The target was a glycosyl transferase from Lichenihabitantaceae.

Target sequence: MISVLVLGSSTAAGRRPTSSDSVRTLAALVPGAVDGLVRDVVLVATTADAELAKVADYAGCSFVAEPDFARSLQVGAARARSEQILILLAGVSFDRALIDEMAGLASRHSGWLEGGVGVKSVETGWFGRIMPSLVPTVGLVVLRKHLTGVSADSFQALQRQVRPRRTFKTRAWAGGD

Starting minibinder sequence: MSIFFLKSGLRSLAERLRRSGSNSEAGSRALSILDSSDDSDSDALKEAFEILAEAVLEDDDRR

Co-folded model of the target and the binder:
């Protein structure tokens, strides 16, 4: 089983997220919760956001609001109930193929997660078509211990610190408004 | 995200919206979906969540 942190204040494009972005991502997790892959979800924000708090309540999620990004990850990880944590940018969505791939990996021995696993975007520029390493990362599976003392000030900084050695074969939609 | 709590919470929200007047259609539609599904119907739960969450967000914009 995994826990999920949805980063309600961060998007793949760096644009300002809306509450609809978080709804889209939470909706994509519902089949994972039905299948028993997703144990719990924490919706994380770096601003006081009454709309996101309502979204979390309706989705049966915990809600964390911490102005400092690194602290928001630390508090979110402490609230998470599983040692395996999936971090998703707001607006990210995916179909069942990604959920099934994550379930397959989550049932395997823990050693493969020491380096983290990245979730790549379907949406790429022409550079990403020529050079797959330029395909944006929109999610990251890590262990709780990777977040406990984390000093990263953005999702990109977190990705650089974790340096995931593997990526899922199934990609996710980065979303947009 | 506990599925038991998700379905019961969505039903409660749908009933509140059905009474609200401005979002009563969204509430009625979501209740129809929830009442016609079982706990393993992830597509129905996802659809009901999307309907209700978007209705709540639209109502806040009309303030």

All structures and outcomes here were computed predictions, untested by experiment.

## Round 1

Mutating serine 42 to alanine, glutamate 54 to leucine and aspartate 61 to arginine in the binder's third helix raised predicted binding over the starting design. Ala42 kept the serine's contacts with target Pro31 and Val34. Leu54 traded a hydrogen bond to target Ser20 for packing against Ser20 and Val23. Arg61 only grazed the target but removed a negative charge beside its Glu51. Added nonpolar contact and reduced repulsion may both have helped, and this variant became the current lead.

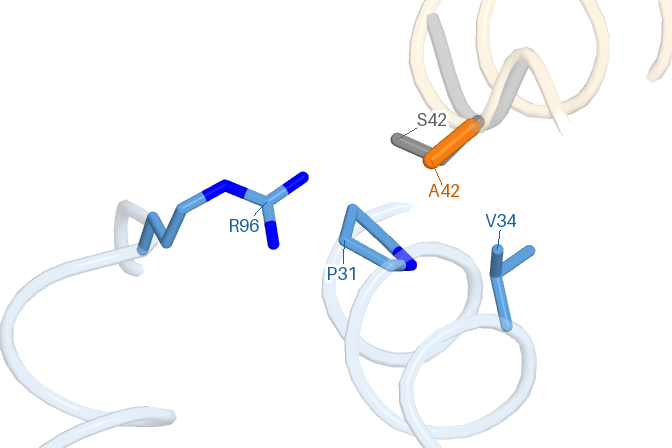
Serine 42 to alanine beside target Pro31, Val34 and Arg96, with the old side chain gray, the new one orange and target residues blue. Here and below, any dashes link polar atoms that lie close in one sampled model; the description keeps to bonds found in a majority of the models.

## Round 2

With aspartate 43 changed to glutamate and valine 56 to leucine, the binder was predicted to be a far tighter partner. Glu43 just reached target Pro31, while Leu56 lay against target Tyr58 as valine had, its greater length perhaps fitting the ring better. Binder Leu57 also gained contact with Tyr58, and Arg61 hydrogen-bonded to target Ser19, although binder Met1 lost packing. Both mutations were carried forward.

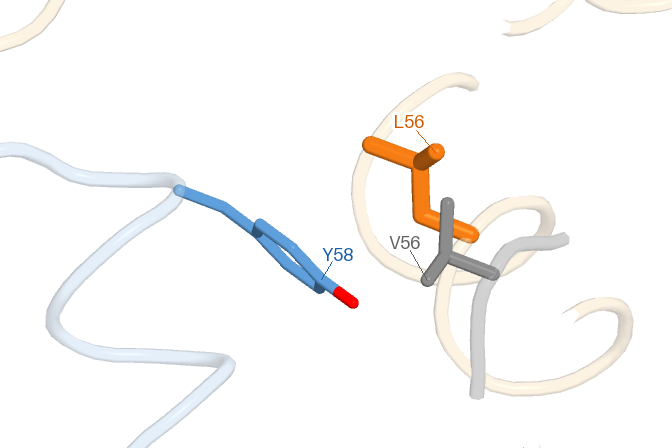
Valine 56 to leucine beside target Tyr58.

## Round 3

Benchmarked against the current lead, a variant changing asparagine 23 and lysine 46 to alanine ranked about equally for predicted binding. Binder loop position 23 made no steady target contact either way. Ala46 kept target Val30 but lost Ala27, while binder Glu43 gained a salt bridge to target Arg96. The lysine thus appeared dispensable, or its loss was offset. Neither mutation was kept.

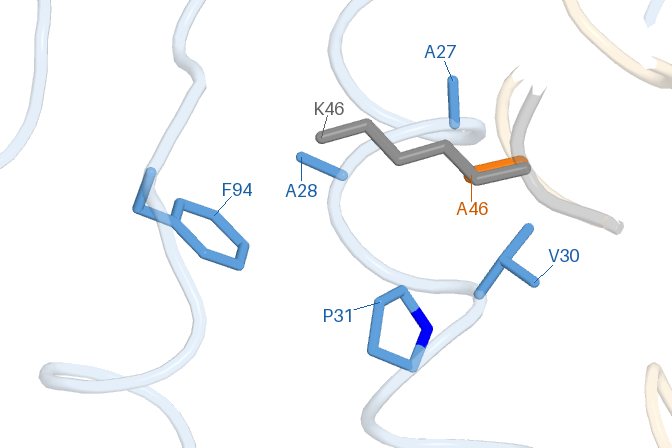
Lysine 46 to alanine near target Ala27, Val30 and Pro31.

## Round 4

After mutation of phenylalanine 4 to asparagine, phenylalanine 5 to glutamate and leucine 13 to tyrosine, modelled binding was far worse than that of the current lead. In the first helix, Phe4 had covered target Ala33 and Val41, and Phe5 target Leu26 and Val30. Their polar replacements left this hydrophobic patch, a plausible cause of the decline. The binder shifted, with Glu5 pairing with target Arg81 and Tyr13 staying against target Tyr58. The variant was discarded.

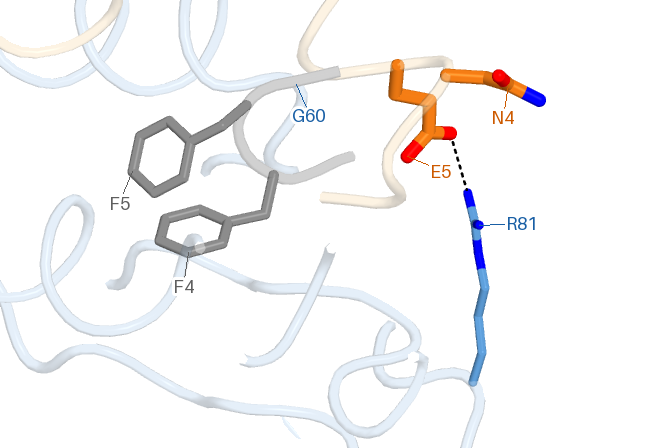
Phenylalanine 5 to glutamate and phenylalanine 4 to asparagine near target Gly60 and Arg81, with the old binder overlaid on the new pose.

## Round 5

Changing leucine 45 to methionine, glutamate 50 to serine and leucine 57 to phenylalanine sharply reduced predicted affinity. Leu45 had brushed target Val30 and Val34, Glu50 had rested on target Ala27, and Leu57 had sat among target Glu51, Val55 and Tyr58. The variant could not be placed reliably, so no new contacts explained the loss. The lead stood.

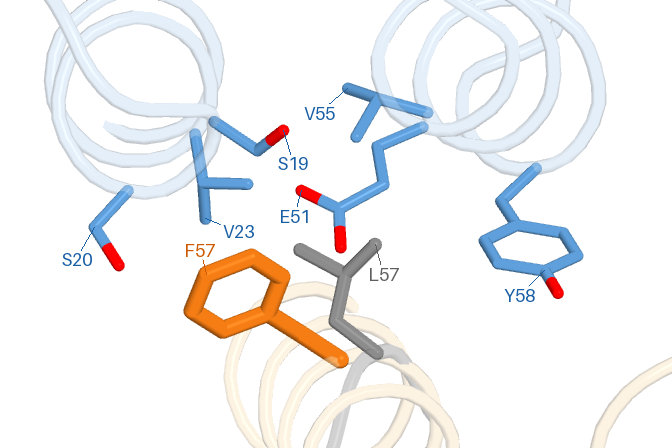
Leucine 57 to phenylalanine near target Glu51, Val55 and Tyr58.

## Round 6

Mutating leucine 56 to phenylalanine and arginine 61 to aspartate brought predicted binding down. Phe56 still met target Tyr58, but binder Leu57 no longer did. Asp61 gave up the hydrogen bond to target Ser19 and replaced a salt bridge to target Glu51 with a pairing of like charges. Repulsion, disturbed packing or both could have been responsible, and neither mutation was retained.

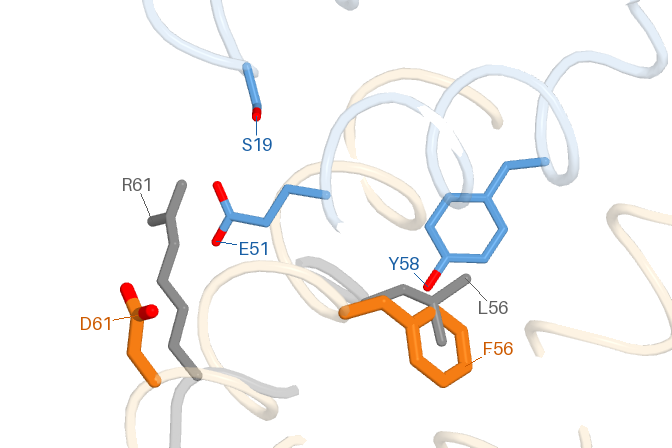
Arginine 61 to aspartate and leucine 56 to phenylalanine near target Ser19, Glu51 and Tyr58.

## Round 7

With leucine 54 changed to phenylalanine and leucine 57 to valine, the binder was expected to be a much looser partner. Phe54 kept target Ser20 and Val23 and added Arg24. The shorter Val57 met target Ser19 instead of Glu51, Val55 and Tyr58, and binder Arg61 lost its hydrogen bond. These losses may have outweighed the ring's added contact. The lead was unchanged.

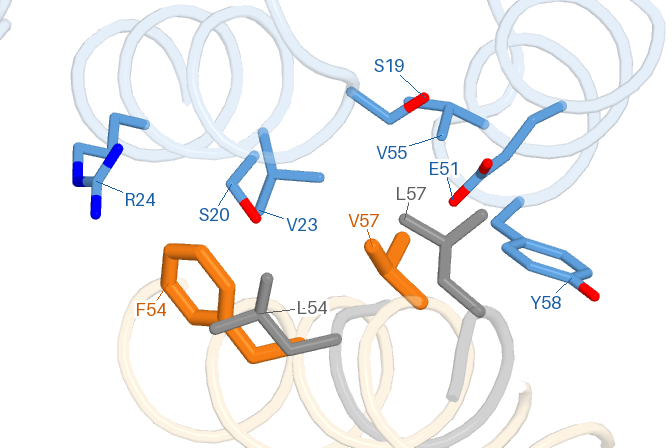
Leucine 57 to valine and leucine 54 to phenylalanine near target Ser19, Val23, Arg24, Val55 and Tyr58.

## Round 8

A variant changing phenylalanine 4 to alanine, glutamate 50 to glutamine and aspartate 60 to threonine ranked far below the current lead for predicted binding. It removed the ring that had covered target Ala33 and Val41, altered the side chain on target Ala27, and deleted the charge paired with target Lys54. No dependable binding arrangement emerged, leaving the cause unresolved, and the variant was dropped.

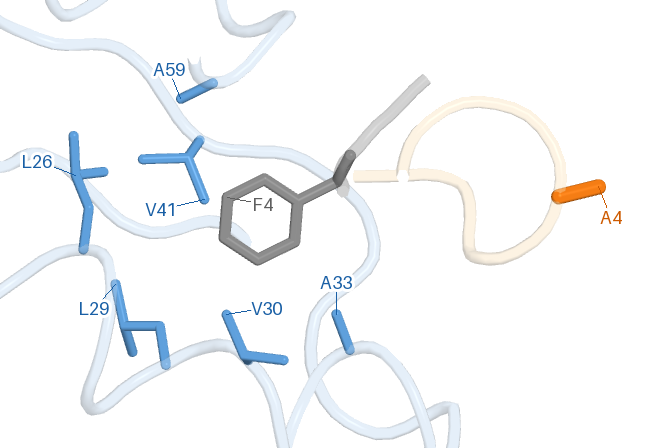
Phenylalanine 4 to alanine near target Ala33 and Val41, with the variant overlaid on the earlier pose.

## Round 9

Computed binding after mutation of leucine 13 to isoleucine and glutamate 43 to tryptophan was far worse than the current lead's. Ile13 lost steady contact with target Tyr58, and Trp43 lost the glutamate's light touch on target Pro31. Isoleucine branches closer to the backbone than leucine, so shape may have mattered beside Tyr58, though its effect was not isolated. Both mutations were rejected.

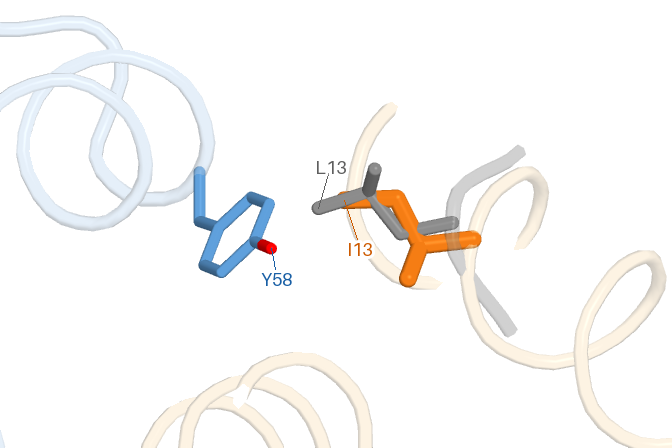
Leucine 13 to isoleucine beside target Tyr58.

## Round 10

Changing serine 40 to phenylalanine, lysine 46 to valine and glutamate 50 to aspartate greatly reduced predicted affinity. Binder Ser40 had grazed target Val34 from a loop, Lys46 had lain across target Ala27 and Val30, and Glu50 had also met Ala27. Valine and aspartate favor helices less than the residues they replaced, but the variant's placement was too uncertain to establish a cause. The lead stood.

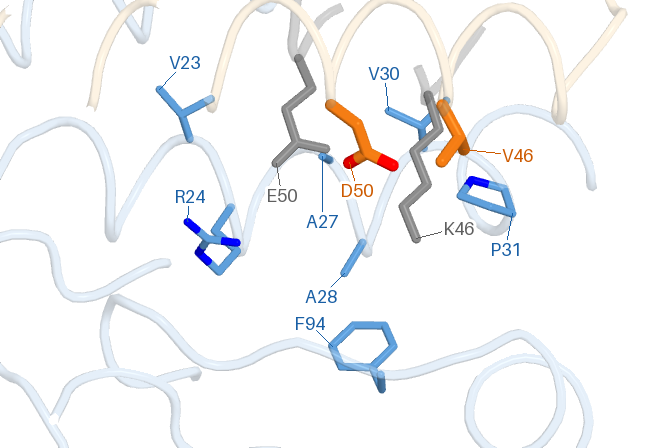
Lysine 46 to valine and glutamate 50 to aspartate near target Arg24, Ala27 and Val30.

## Round 11

Mutating serine 2 to glutamate and alanine 42 to valine sent predicted binding far below the current lead's. In the binder's opening loop, Glu2 exchanged contact with target Asp40 for a salt bridge to target Arg81. Val42 retained target Pro31 and Val34 and added Val30. These apparent gains did not explain the decline, and the variant was discarded.

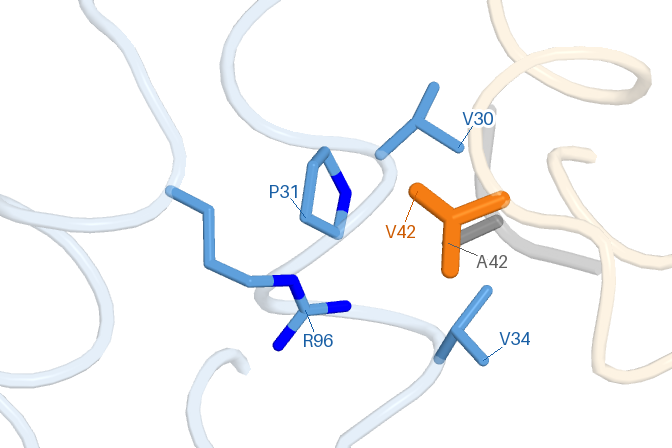
Alanine 42 to valine near target Val30, Pro31 and Val34.

## Round 12

With isoleucine 3 changed to methionine, phenylalanine 49 to asparagine and leucine 54 to asparagine, the binder was modelled as a far looser partner. Ile3 had only skimmed target Ala59 and Gly60, whereas Phe49 had spanned target Leu26, Ala27, Tyr58 and Ala59, and Leu54 had covered target Ser20 and Val23. Small polar amides probably suited this largely nonpolar surface poorly, although the variant could not be positioned with confidence. It was not kept.

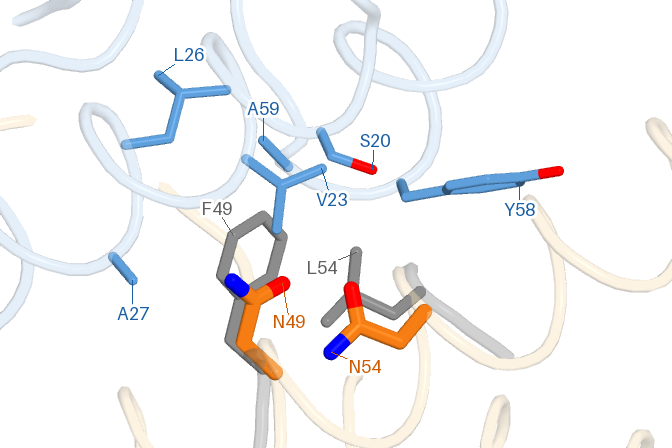
Phenylalanine 49 and leucine 54 to asparagine near target Val23, Leu26 and Tyr58, with the variant overlaid on the earlier pose.

## Round 13

Against the current lead, a variant changing serine 40 to aspartate, alanine 53 to isoleucine and aspartate 59 to asparagine ranked higher for predicted binding. Binder position 40 still only grazed target Val34, and binder position 59 remained without steady contact. Where Ala53 had reached only target Val23, Ile53 also met Tyr58 and Ala59, plausibly filling a hydrophobic gap between target helices. Binder Met1 also gained a backbone hydrogen bond to target Gly60. All three mutations entered the lead.

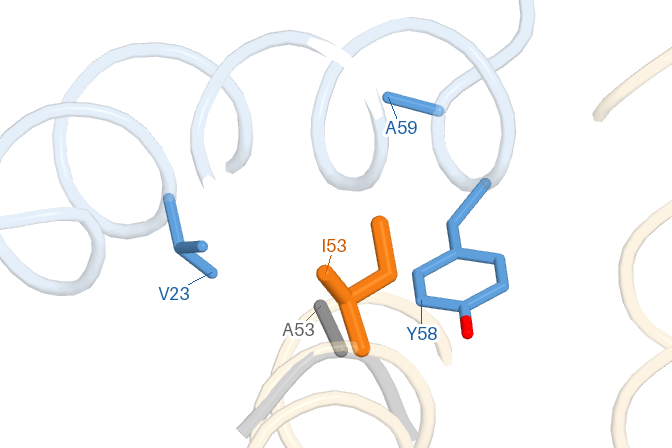
Alanine 53 to isoleucine among target Val23, Tyr58 and Ala59.

## Round 14

After mutation of phenylalanine 5 to tyrosine, alanine 42 to glycine and phenylalanine 49 to tyrosine, predicted binding was worse than the current lead's. Tyr5 lost the phenylalanine's contacts, by then with target Tyr58, Ala59 and Gly60. Gly42, lacking a methyl group, only brushed target Val30, Pro31 and Val34, while Tyr49 kept its predecessor's partners. Reduced packing at binder positions 5 and 42 was a possible cause. The lead was retained.

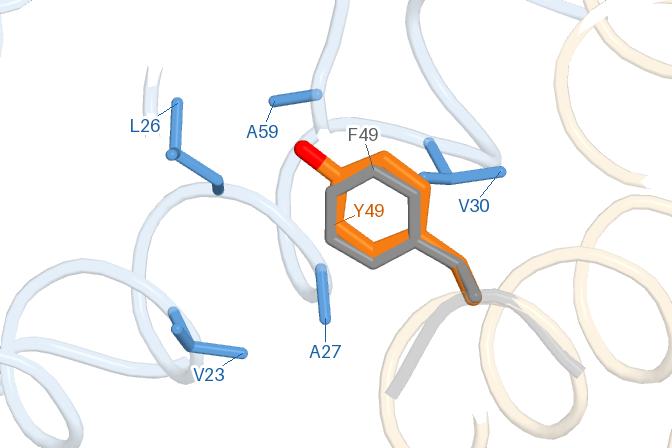
Phenylalanine 49 to tyrosine near target Leu26, Ala27, Val30 and Ala59.

## Round 15

Changing aspartate 38 to glycine and leucine 45 to phenylalanine reduced computed affinity. Binder loop position 38 had no steady target contact in either form. Phe45 settled against target Val34, which leucine had merely grazed, but binder Ile3 lost that contact and Met1 lost its backbone hydrogen bond. The ring may have displaced the binder's amino terminus, or glycine may have loosened the loop. Neither was kept.

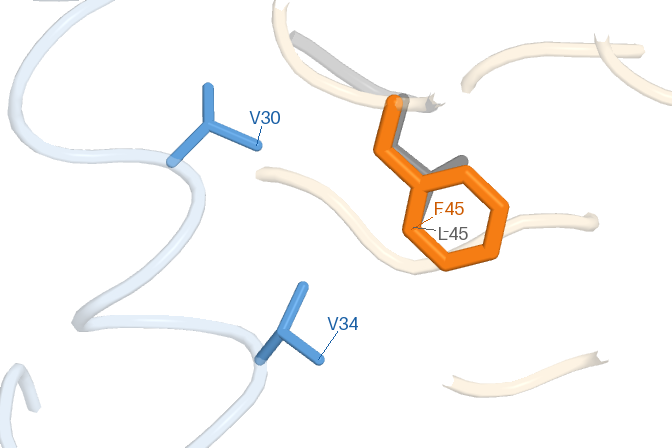
Leucine 45 to phenylalanine beside target Val30 and Val34.

## Round 16

With isoleucine 3 changed to phenylalanine and lysine 46 to alanine, the binder was predicted to be a looser partner. Phe3 left target Val34 for Leu26, Val38 and Val41, while binder Met1 lost target Leu26 and its hydrogen bond to Gly60. Ala46 again lost target Ala27. Because an earlier lead had tolerated that alanine in round 3, competition between Phe3 and Met1 seemed the likelier cause. The variant was dropped.

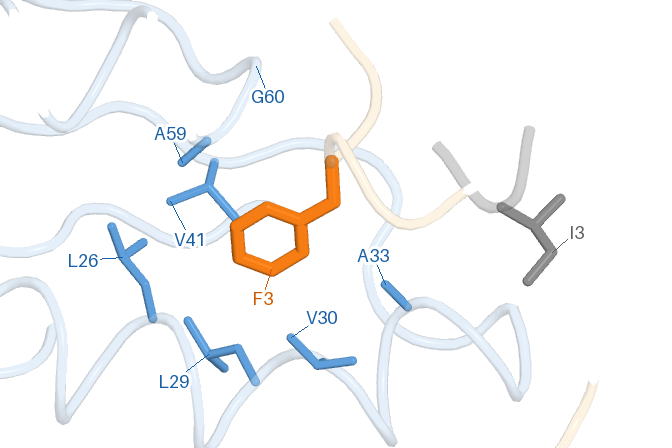
Isoleucine 3 to phenylalanine near target Leu26, Val41 and Gly60, with the old binder overlaid on the new pose.

## Final design and target preferences

The best design came from round 13 and included the mutations of rounds 1 and 2. Its interface was confidently modelled, and its predicted binding far exceeded the starting design's.

Final sequence: MSIFFLKSGLRSLAERLRRSGSNSEAGSRALSILDSSDDDDAEALKEAFEILILALLENDRRR

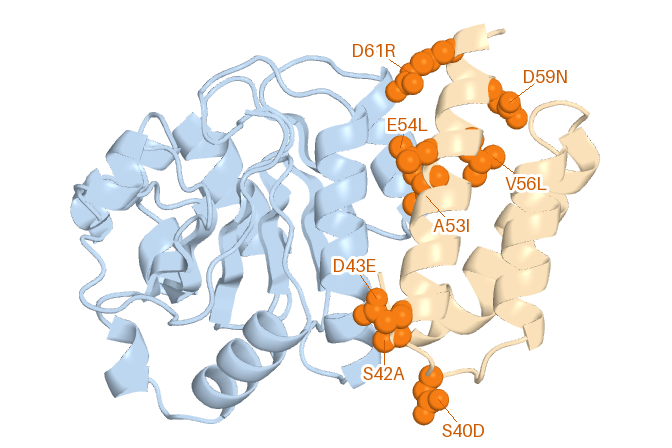
The final complex, with the target pale blue, the binder pale orange and side chains that differ from the start as orange spheres.

The predictions favored a hydrophobic face on the binder's third helix: Phe49 over target Leu26, Ala27, Val30 and Ala59, and aliphatic side chains at 53, 54, 56 and 57 around target Val23, Val55 and Tyr58. Nonpolar binder residues Met1, Ile3, Phe5, Leu6 and Leu13 extended this face, and a small alanine at 42 suited target Pro31 and Val34. At the helix end, complementary charges were favored, with binder Asp60 facing target Lys54 and binder Arg61 facing target Glu51.

The predictions disfavored variants with polar replacements at binder positions 4, 5, 49 and 54, a negative charge at 61, side chains branching next to the backbone at 13, 42 or 57, or phenylalanine at 3, 45, 54, 56 or 57. Because every round combined mutations, these position-by-position preferences remained inferences.